Tuning a nanobody against ZapA

The target is cell division protein ZapA from Alphaproteobacteria: MGQISVSVNSQNYTLACRDGEEERLRDLTRQVDEKARDLSQKLGQVGEARLLLMVSLLLADELRDLREQGPGQERDRAAAKLLDDAALEIEGIVERLQSA

The starting nanobody, numbered sequentially along its chain: QVQLVESGGGVVQPGRSLRLSCAASGSKAYIYNPGWYRQAPGKQRELVASISSSGRNTNYADSVKGRFTISRDNSKNTMYLQMNSLKPEDTAVYYCYARVIFLDDDGAIVMPVYWGQGTQVTVSS

The two are predicted to dock like this:
């Protein structure tokens, strides 16, 4: 069982992961962190939970767009699935952080 | 309010290049997942290209893949469409489009969609 330390908008988190998933989880967190930092810079301090909710909404909206662009396109469906999988992982992280 | 302004359209010969820009103006609004649509006379508006917040994920219509490149400069709130090897079939009005998220005066999360006014691209000999 692996463990990594990541940062989202300058807040540190320790995440458990299966061995071999460390770089995938770091990459997903980096994408979340980028959105969170950009949002915070544009919108000001909104609180950690609210900021992560807004990031989740952006990801969900992007997923909807990918699904609508090409329901018959196999490559587009694969890309949308990858994004959906990332959103589910992030939602799990948020849920664990709020329950801790 | 957010306003999107396209520029860079024009008349060019086949095989030449154009670069479209879409600049966003407005305060305290975050623009995400922007893209370009086009509409040729008598046809439906179609997606040309879109780009994720990270810039790592791009999507292109099959008809422009390999010739067009979408990019963004977040420091300038500007998105670009580099159009190479232009063909007469690329003649259309090109519209930029952006999803926006912001907090309104009551602190509510608002997620509208904005469209630019369009810029004409004409490819003819």
């Amino acid at each position: 069982m692996g463990q990594i330390s990541v940062s989202v908008n300058s807040q540190n988190y320790t995440l458990a992961c299966r061995d071999g998933e460390e770089e995938r989880l770091r990459d997903l967190t980096r994408q979340v962190d980028e959105k969170a930092r950009d949002l915070s810079q544009k919108l000001g301090q909104v609180g950690e939970a609210r900021l992560l909710l807004m990031v989740s909404l952006l990801l969900a909206d992007e997923l909807r767009d990918l699904r609508e662009q090409g329901p018959g396109q196999e490559r587009d469906r694969a890309a949308a699935k990858l994004l959906d999988d990332a959103a589910l992982e992030i939602e799990g992280i948020v849920e664990r952080l709020q329950s801790a | 309010q957010v306003q999107l302004v396209e520029s860079g359209g024009g008349v060019v010969q086949p095989g030449r290049s154009l670069r479209l820009s879409c600049a966003a103006s407005g305060s305290k609004a975050y623009i995400y997942n922007p893209g370009w649509y086009r509409q040729a006379p008598g046809k439906q508006r179609e997606l040309v290209a879109s780009i994720s917040s990270s810039g790592r994920n791009t999507n292109y219509a099959d008809s422009v893949k390999g010739r067009f490149t979408i990019s963004r400069d977040n420091s300038k709130n500007t998105m670009y469409l580099q159009m190479n090897s232009l063909k007469p079939e690329d003649t259309a009005v090109y519209y930029c489009y952006a999803r926006v998220i912001f907090l309104d005066d009551d602190g509510a999360i608002v997620m509208p969609v904005y469209w630019g006014q369009g810029t004409q691209v004409t490819v003819s000999s």

All structures and binding outcomes here come from computation rather than measurement.

The first mutant, Tyr32→Phe + Ile101→Leu + Met111→Leu, is a poorer predicted binder than the starting design. In the original nanobody, Tyr32 in CDR1 rests against ZapA's Leu58 and hydrogen bonds to its Asp61. In CDR3, Ile101 covers the target's Met54 and Leu58, and Met111 lies against its Leu57 and Asp61. Phenylalanine lacks the hydroxyl for that hydrogen bond, and the leucines reshape two hydrophobic contacts. The mutant cannot be placed reliably on ZapA, so these are only possible causes. The starting design remains the incumbent, the best so far and the parent of the next mutant.

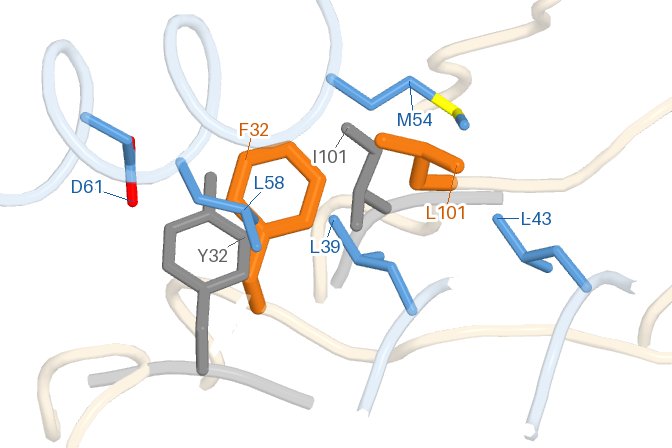
Ile101→Leu and Tyr32→Phe near ZapA's Met54, Leu58 and Asp61, with old side chains in gray, new ones in orange and target residues in blue. Only one of the repeated predictions is pictured each time, with dashes for its possible hydrogen bonds; a bond that most other predictions lack is treated as absent in the text.

Tyr32→Glu + Ser50→Ala + Leu103→Ala gives a large predicted loss. The nanobody's Ser50, in CDR2, only grazes ZapA's Gln69, but its Leu103, in CDR3, sits against the target's Val46 and Met54, which alanine may be too short to reach. Glutamate at 32 would also bring a negative charge toward the target's Asp61. No dependable pose emerges to check either idea.

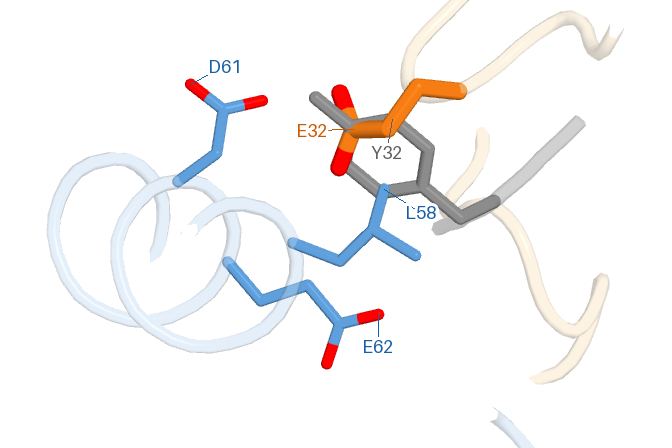
Tyr32→Glu beside ZapA's Leu58, Asp61 and Glu62.

With Tyr30→Arg + Ser54→Asn, predicted affinity is lower. The incumbent's Tyr30, in CDR1, spreads across ZapA's Asp38, Leu39, Lys42 and Leu58, while its Ser54, in CDR2, just brushes the target's Glu34. Arginine could pair with Asp38, but it would also carry a charge toward two leucines and a lysine. That may be a poor trade, although the mutant's position is too uncertain to tell.

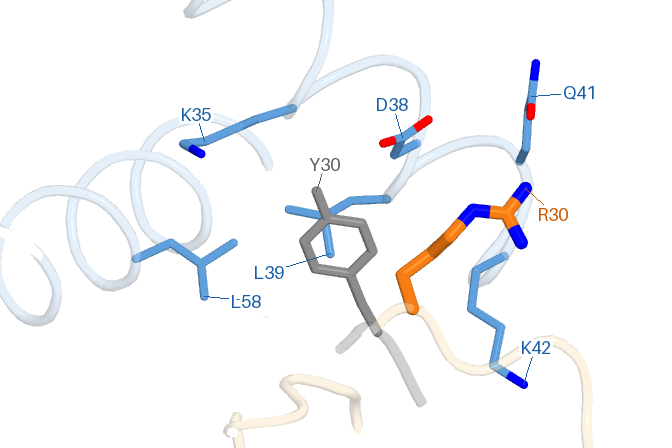
Tyr30→Arg among ZapA's Asp38, Leu39, Lys42 and Leu58.

Ala29→Pro + Tyr30→Val + Ile109→Leu is predicted to weaken binding greatly, and its placement is also unresolved. The nanobody's Ala29 has only a glancing contact with ZapA's Lys42 and Leu43, but proline there could constrain the CDR1 backbone. Valine offers much less reach than Tyr30, and leucine moves the branch point of CDR3's Ile109, which lies against the target's Met54 and Leu57. Any of these could contribute.

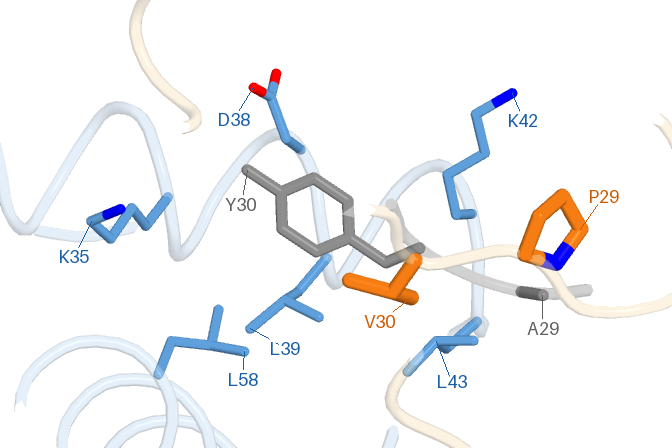
Tyr30→Val and Ala29→Pro, laid onto the incumbent's pose, near ZapA's Asp38, Leu39, Lys42 and Leu43.

For Asn57→Thr + Ile101→Tyr + Ile109→Val, the modelled interface deteriorates sharply. The nanobody's Asn57, in CDR2, has no consistent partner, whereas both isoleucines touch the hydrophobic patch around ZapA's Met54. One becomes a bulky ring with a polar tip and the other loses a carbon. Crowding at one site and a gap at the other are plausible, but there is no trustworthy pose to show them.

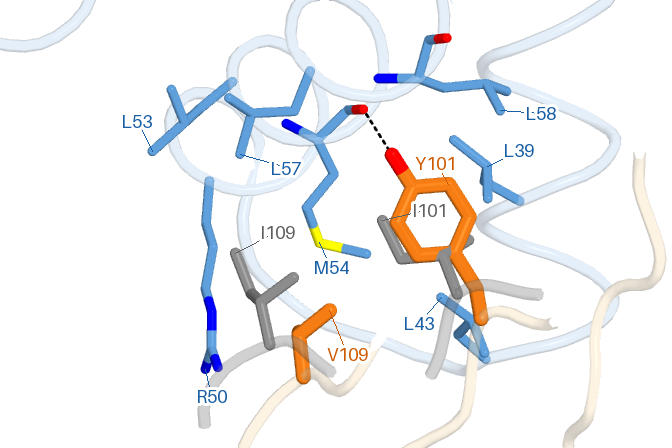
Ile101→Tyr and Ile109→Val facing ZapA's Met54, Leu57 and Leu58.

Ile101→Phe + Met111→Arg comes out as a predicted loss. Phenylalanine keeps position 101 hydrophobic but needs more room against ZapA's Met54 and Leu58. Arginine at 111 might reach the target's Asp61, at the price of placing a charge by its Leu57. The model settles on no clear arrangement, so the cause stays open.

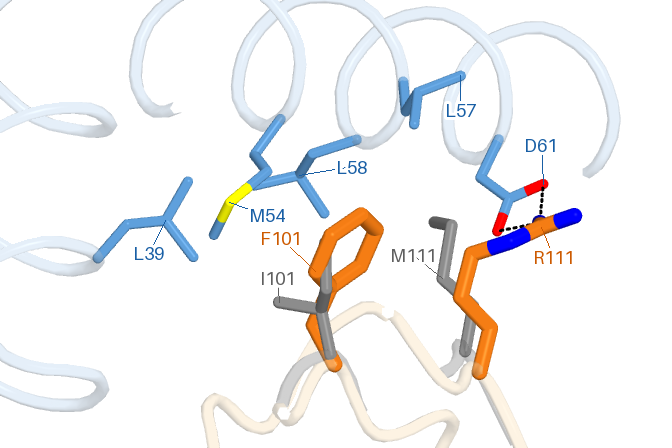
Ile101→Phe and Met111→Arg near ZapA's Met54, Leu57, Leu58 and Asp61.

Asn59→Lys + Ile101→Trp + Gly107→Trp is a far poorer predicted binder, again without a reliable placement. In the incumbent, CDR2's Asn59 hydrogen bonds to ZapA's Gln69, and the backbone of CDR3's Gly107 does the same with the target's Arg50. Lysine changes the geometry of the first contact, and the tryptophans add considerable bulk to CDR3, perhaps more than this helical surface can accommodate.

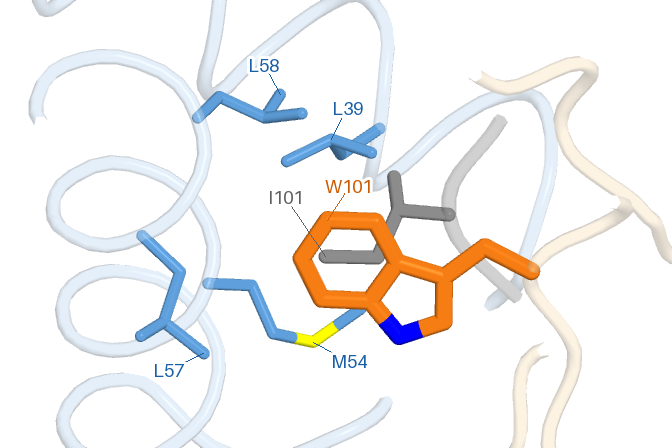
Ile101→Trp beside ZapA's Leu39, Met54, Leu57 and Leu58.

Ser50→Gly + Ser53→Gly + Tyr97→Asn leaves predicted affinity essentially unchanged. The nanobody gives up Ser50's faint contact with ZapA's Gln69 and Ser53's hydrogen bond to its Lys35, while position 97, at the base of CDR3, has no lasting contact before or after. Meanwhile the binder's Asn33 picks up a hydrogen bond to the target's Asp65. Either the serines matter little or the new bond compensates. The starting design stays the incumbent.

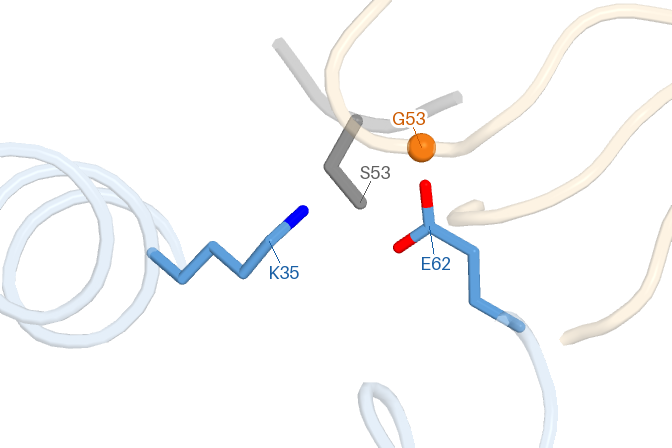
Ser53→Gly near ZapA's Lys35 and Glu62.

Arg99→Lys + Gly107→Glu is predicted to strengthen binding and becomes the incumbent. In CDR3, Lys99 keeps the salt bridges that arginine made with ZapA's Asp61 and Asp65, although it sits near the like-charged Arg64. Glu107 forms a salt bridge with the target's Arg50, where glycine offered only a backbone hydrogen bond. The pose also shifts: the nanobody's Lys28 meets ZapA's Leu43, its Ser53 hydrogen bonds to Glu62, and its Asn33 trades contact with Glu62 for a hydrogen bond to Asp65. The new charge pair is an appealing explanation, but the two mutations cannot be separated.

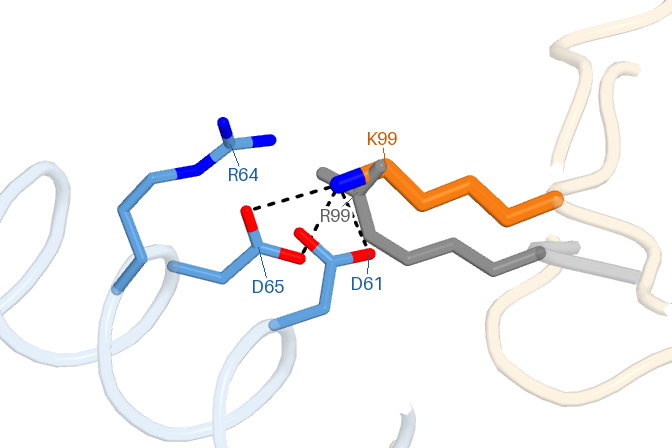
Arg99→Lys with ZapA's Asp61, Arg64 and Asp65.

Under Lys28→Tyr + Tyr32→Met, predicted affinity is much lower. In CDR1, Tyr28 keeps the contact with ZapA's Leu43 and adds its Lys42. Met32 still lies against the target's Leu58 and Asp61 but loses the hydrogen bond to the latter. Further along, the binder's Lys99 loses its salt bridge to ZapA's Asp65 and its Ile109 leaves Leu57. Tyrosine at 32 may help hold the neighboring CDR3 contacts in place, though the new ring at 28 could also disturb them.

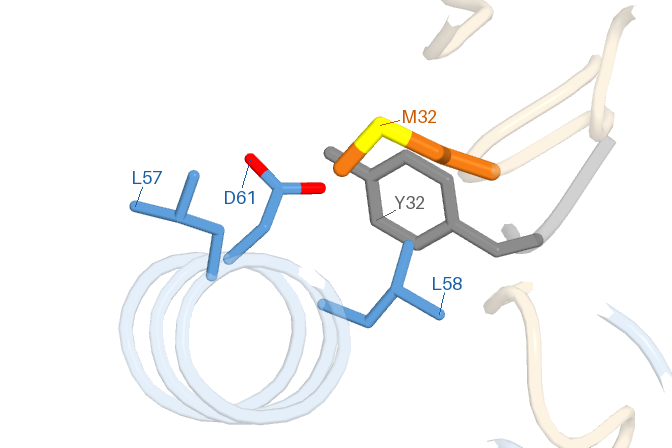
Tyr32→Met next to ZapA's Leu57, Leu58 and Asp61.

With Ala29→Val + Ser54→Arg + Phe102→Tyr, the modelled interface improves, making this the new incumbent. The nanobody's Ser54 was only skimming ZapA's Lys35. Arginine reaches further, lying along the target's Glu34 and forming a salt bridge with its Asp38, despite the positive Arg37 nearby. The binder's Val29 stays marginal beside ZapA's Lys42 and Leu43, as does Tyr102, in CDR3, beside Leu43 and Met54. The binder's Ser53 loses its hydrogen bonds to the target's Lys35 and Glu62. Arg54 is the likeliest contributor, though it is not tested alone.

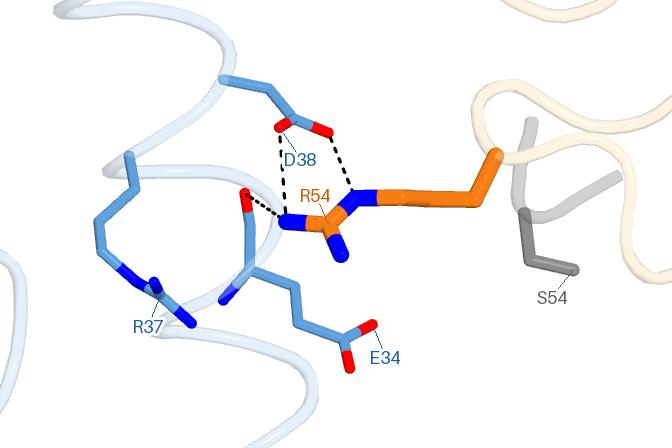
Ser54→Arg with ZapA's Glu34, Arg37 and Asp38.

Lys28→Ile + Glu107→Leu + Ile109→Phe brings a steep predicted loss. The incumbent's Lys28 is by now only lightly touching ZapA's Lys42 and Leu43, so the CDR3 mutations look more consequential. Leucine cannot make Glu107's salt bridge with the target's Arg50, and phenylalanine puts a rigid ring where Ile109 nestles among the target's Arg50, Leu53, Met54 and Leu57. Without a credible pose, both explanations remain inferences.

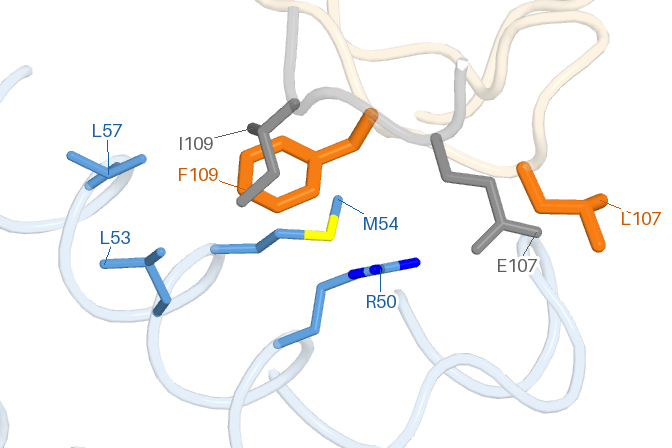
Ile109→Phe and Glu107→Leu near ZapA's Arg50, Leu53, Met54 and Leu57.

Lys28→Val + Ile109→Val is predicted to weaken binding. The nanobody's Val28 makes firmer contact with ZapA's Lys42, its Tyr32 gains contact with Glu62, and its Lys99 is no longer close to Arg64. But Val109 keeps only the target's Met54, letting go of Arg50, Leu53 and Leu57. Isoleucine's extra carbon seems to matter for filling this patch, perhaps outweighing the other changes.

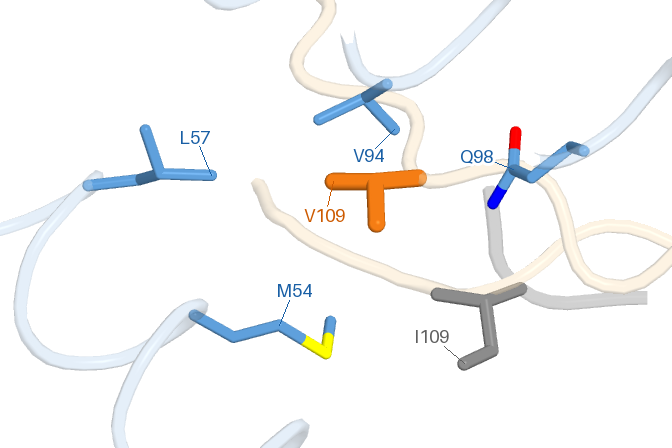
Ile109→Val, with the old binder laid onto the new pose, near ZapA's Met54, Leu57, Val94 and Gln98.

Lys28→Gly + Tyr30→Leu + Ser53→Phe is about level with the incumbent in predicted affinity and is not carried forward. Position 28 stays at the fringe of ZapA's Lys42 and Leu43. The binder's Leu30 keeps tyrosine's contacts with the target's Asp38, Leu39 and Lys42 but falls short of Leu58. Its Phe53 leans on Asp38 and Lys42, where serine had merely brushed Lys35, and its Lys99 is clear of ZapA's Arg64. The gains and losses may simply cancel.

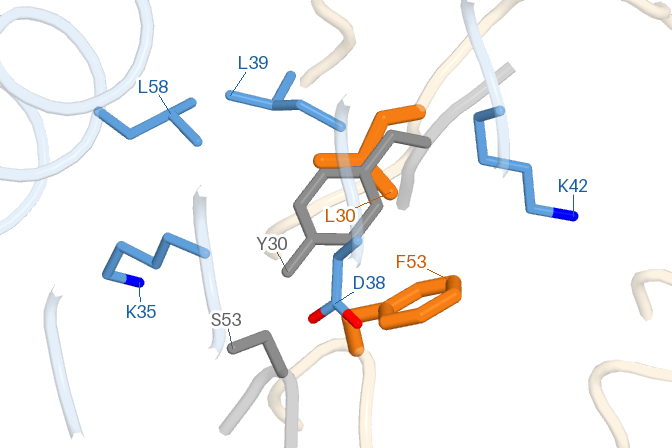
Tyr30→Leu and Ser53→Phe near ZapA's Lys35, Asp38, Leu39, Lys42 and Leu58.

Lys28→Gly + Tyr30→Leu + Pro34→Met yields a predicted gain and takes over as the incumbent. Gly28 and Leu30 make the same contacts as in the previous mutant, and the binder's Ile109 slips off ZapA's Arg50. The nanobody's position 34, in CDR1, has no persistent target contact as either proline or methionine, so the contacts do not explain the result. Replacing proline might let the loop settle differently, or the previous mutant's Phe53 may have masked a benefit of the shared mutations.

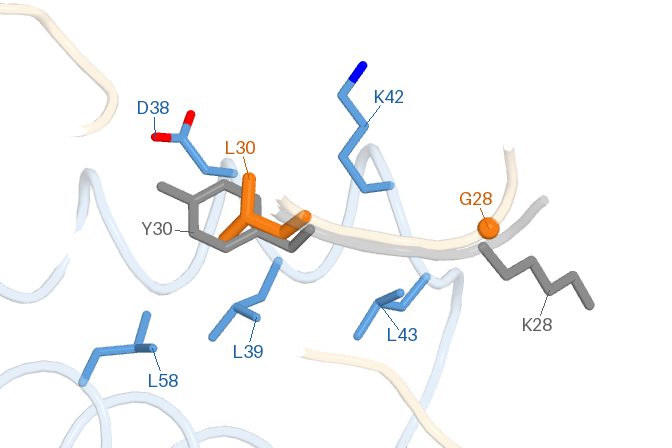
Tyr30→Leu and Lys28→Gly near ZapA's Asp38, Leu39, Lys42 and Leu43.

Val29→Ile + Lys99→Gly makes a poorer predicted binder. Isoleucine at 29 is as peripheral to ZapA's Lys42 and Leu43 as valine was. Glycine at 99 gives up the salt bridges to the target's Asp61 and Asp65, and the binder's Tyr32 also loses its hydrogen bond to Asp61. Removing the lysine relieves any repulsion from ZapA's Arg64, but serving the two aspartates appears to be worth more.

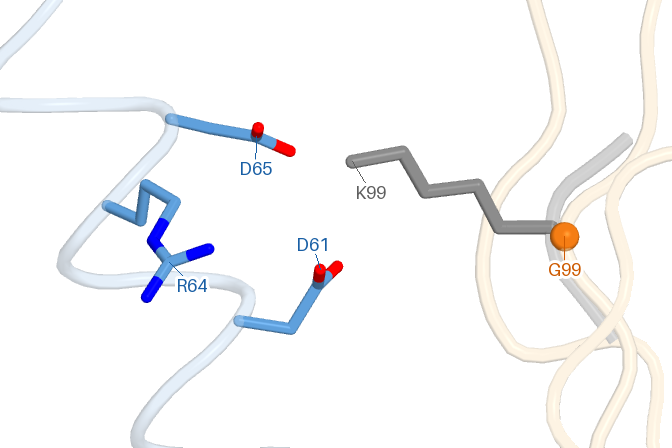
Lys99→Gly beside ZapA's Asp61, Arg64 and Asp65.

For Tyr32→Asp + Lys99→Gly + Ile101→Leu, predicted affinity is lower. The nanobody's Asp32 still touches ZapA's Leu58 and finds a salt bridge with its Lys35, but sits near the like-charged Glu62. Neither it nor Gly99 bonds to the target's Asp61. The binder's Leu101 adds ZapA's Leu39 to Met54 and Leu58, Leu30 trades Lys42 for Leu58, and Met111 gains Leu58 and Asp61, while Leu103 lets go of Val46 and Arg50. The added packing apparently cannot repay these losses.

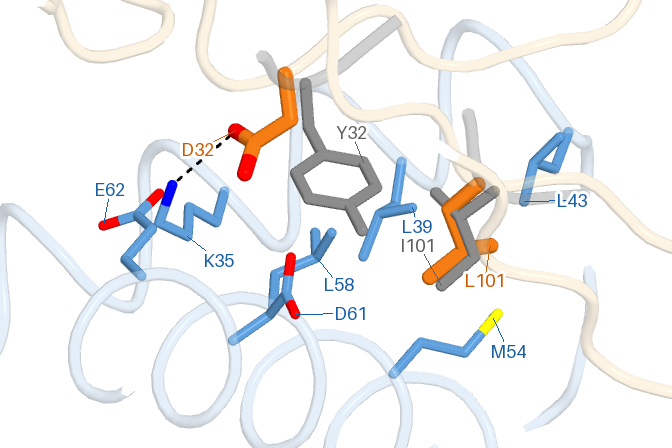
Ile101→Leu and Tyr32→Asp near ZapA's Lys35, Leu39, Met54, Leu58, Asp61 and Glu62.

The best design overall carries Lys28→Gly + Ala29→Val + Tyr30→Leu + Pro34→Met + Ser54→Arg + Arg99→Lys + Phe102→Tyr + Gly107→Glu. It is a far better predicted binder than the start, with moderate confidence in the modelled interface.

Its sequence is: QVQLVESGGGVVQPGRSLRLSCAASGSGVLIYNMGWYRQAPGKQRELVASISSRGRNTNYADSVKGRFTISRDNSKNTMYLQMNSLKPEDTAVYYCYAKVIYLDDDEAIVMPVYWGQGTQVTVSS

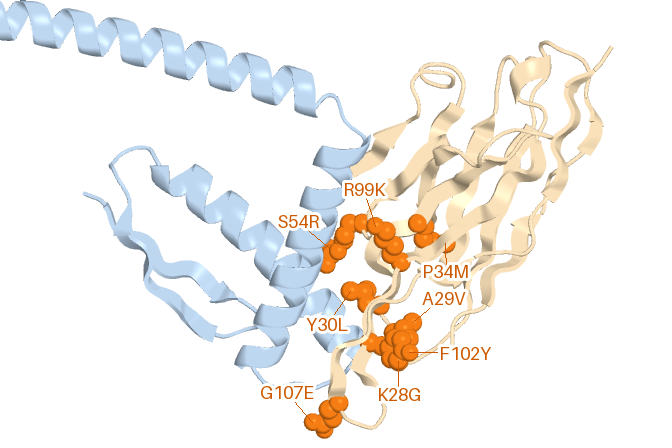
The whole final complex, with ZapA in pale blue, the nanobody in pale orange and side chains that differ from the start as orange spheres.

The predictions favor a binder that covers ZapA's hydrophobic helical face with medium-sized side chains. The nanobody's Ile101, Leu103, Ile109 and Met111 together cover the target's Val46, Leu53, Met54, Leu57 and Leu58, while its Leu30 lies over Asp38, Leu39 and Lys42. Its Tyr32 supplies both a ring for ZapA's Leu58 and a hydroxyl for Asp61.

Around that core, the predictions favor complementary charges: a positive residue at binder position 99 for ZapA's Asp61 and Asp65, arginines at 54 and 56 for its Asp38 and Glu34, and glutamate at 107 for its Arg50. The binder's Asn59 adds a hydrogen bond to the target's Gln69.

The mutations to avoid, bearing in mind that all were tested in combination, are replacing the nanobody's Tyr32, putting aromatic rings at 101 or 109, shortening 103 or 109, and removing the charge at 99 or 107. Even conservative swaps of the two isoleucines appear only in predicted losses, which suggests that this surface is particular about shape as well as hydrophobicity.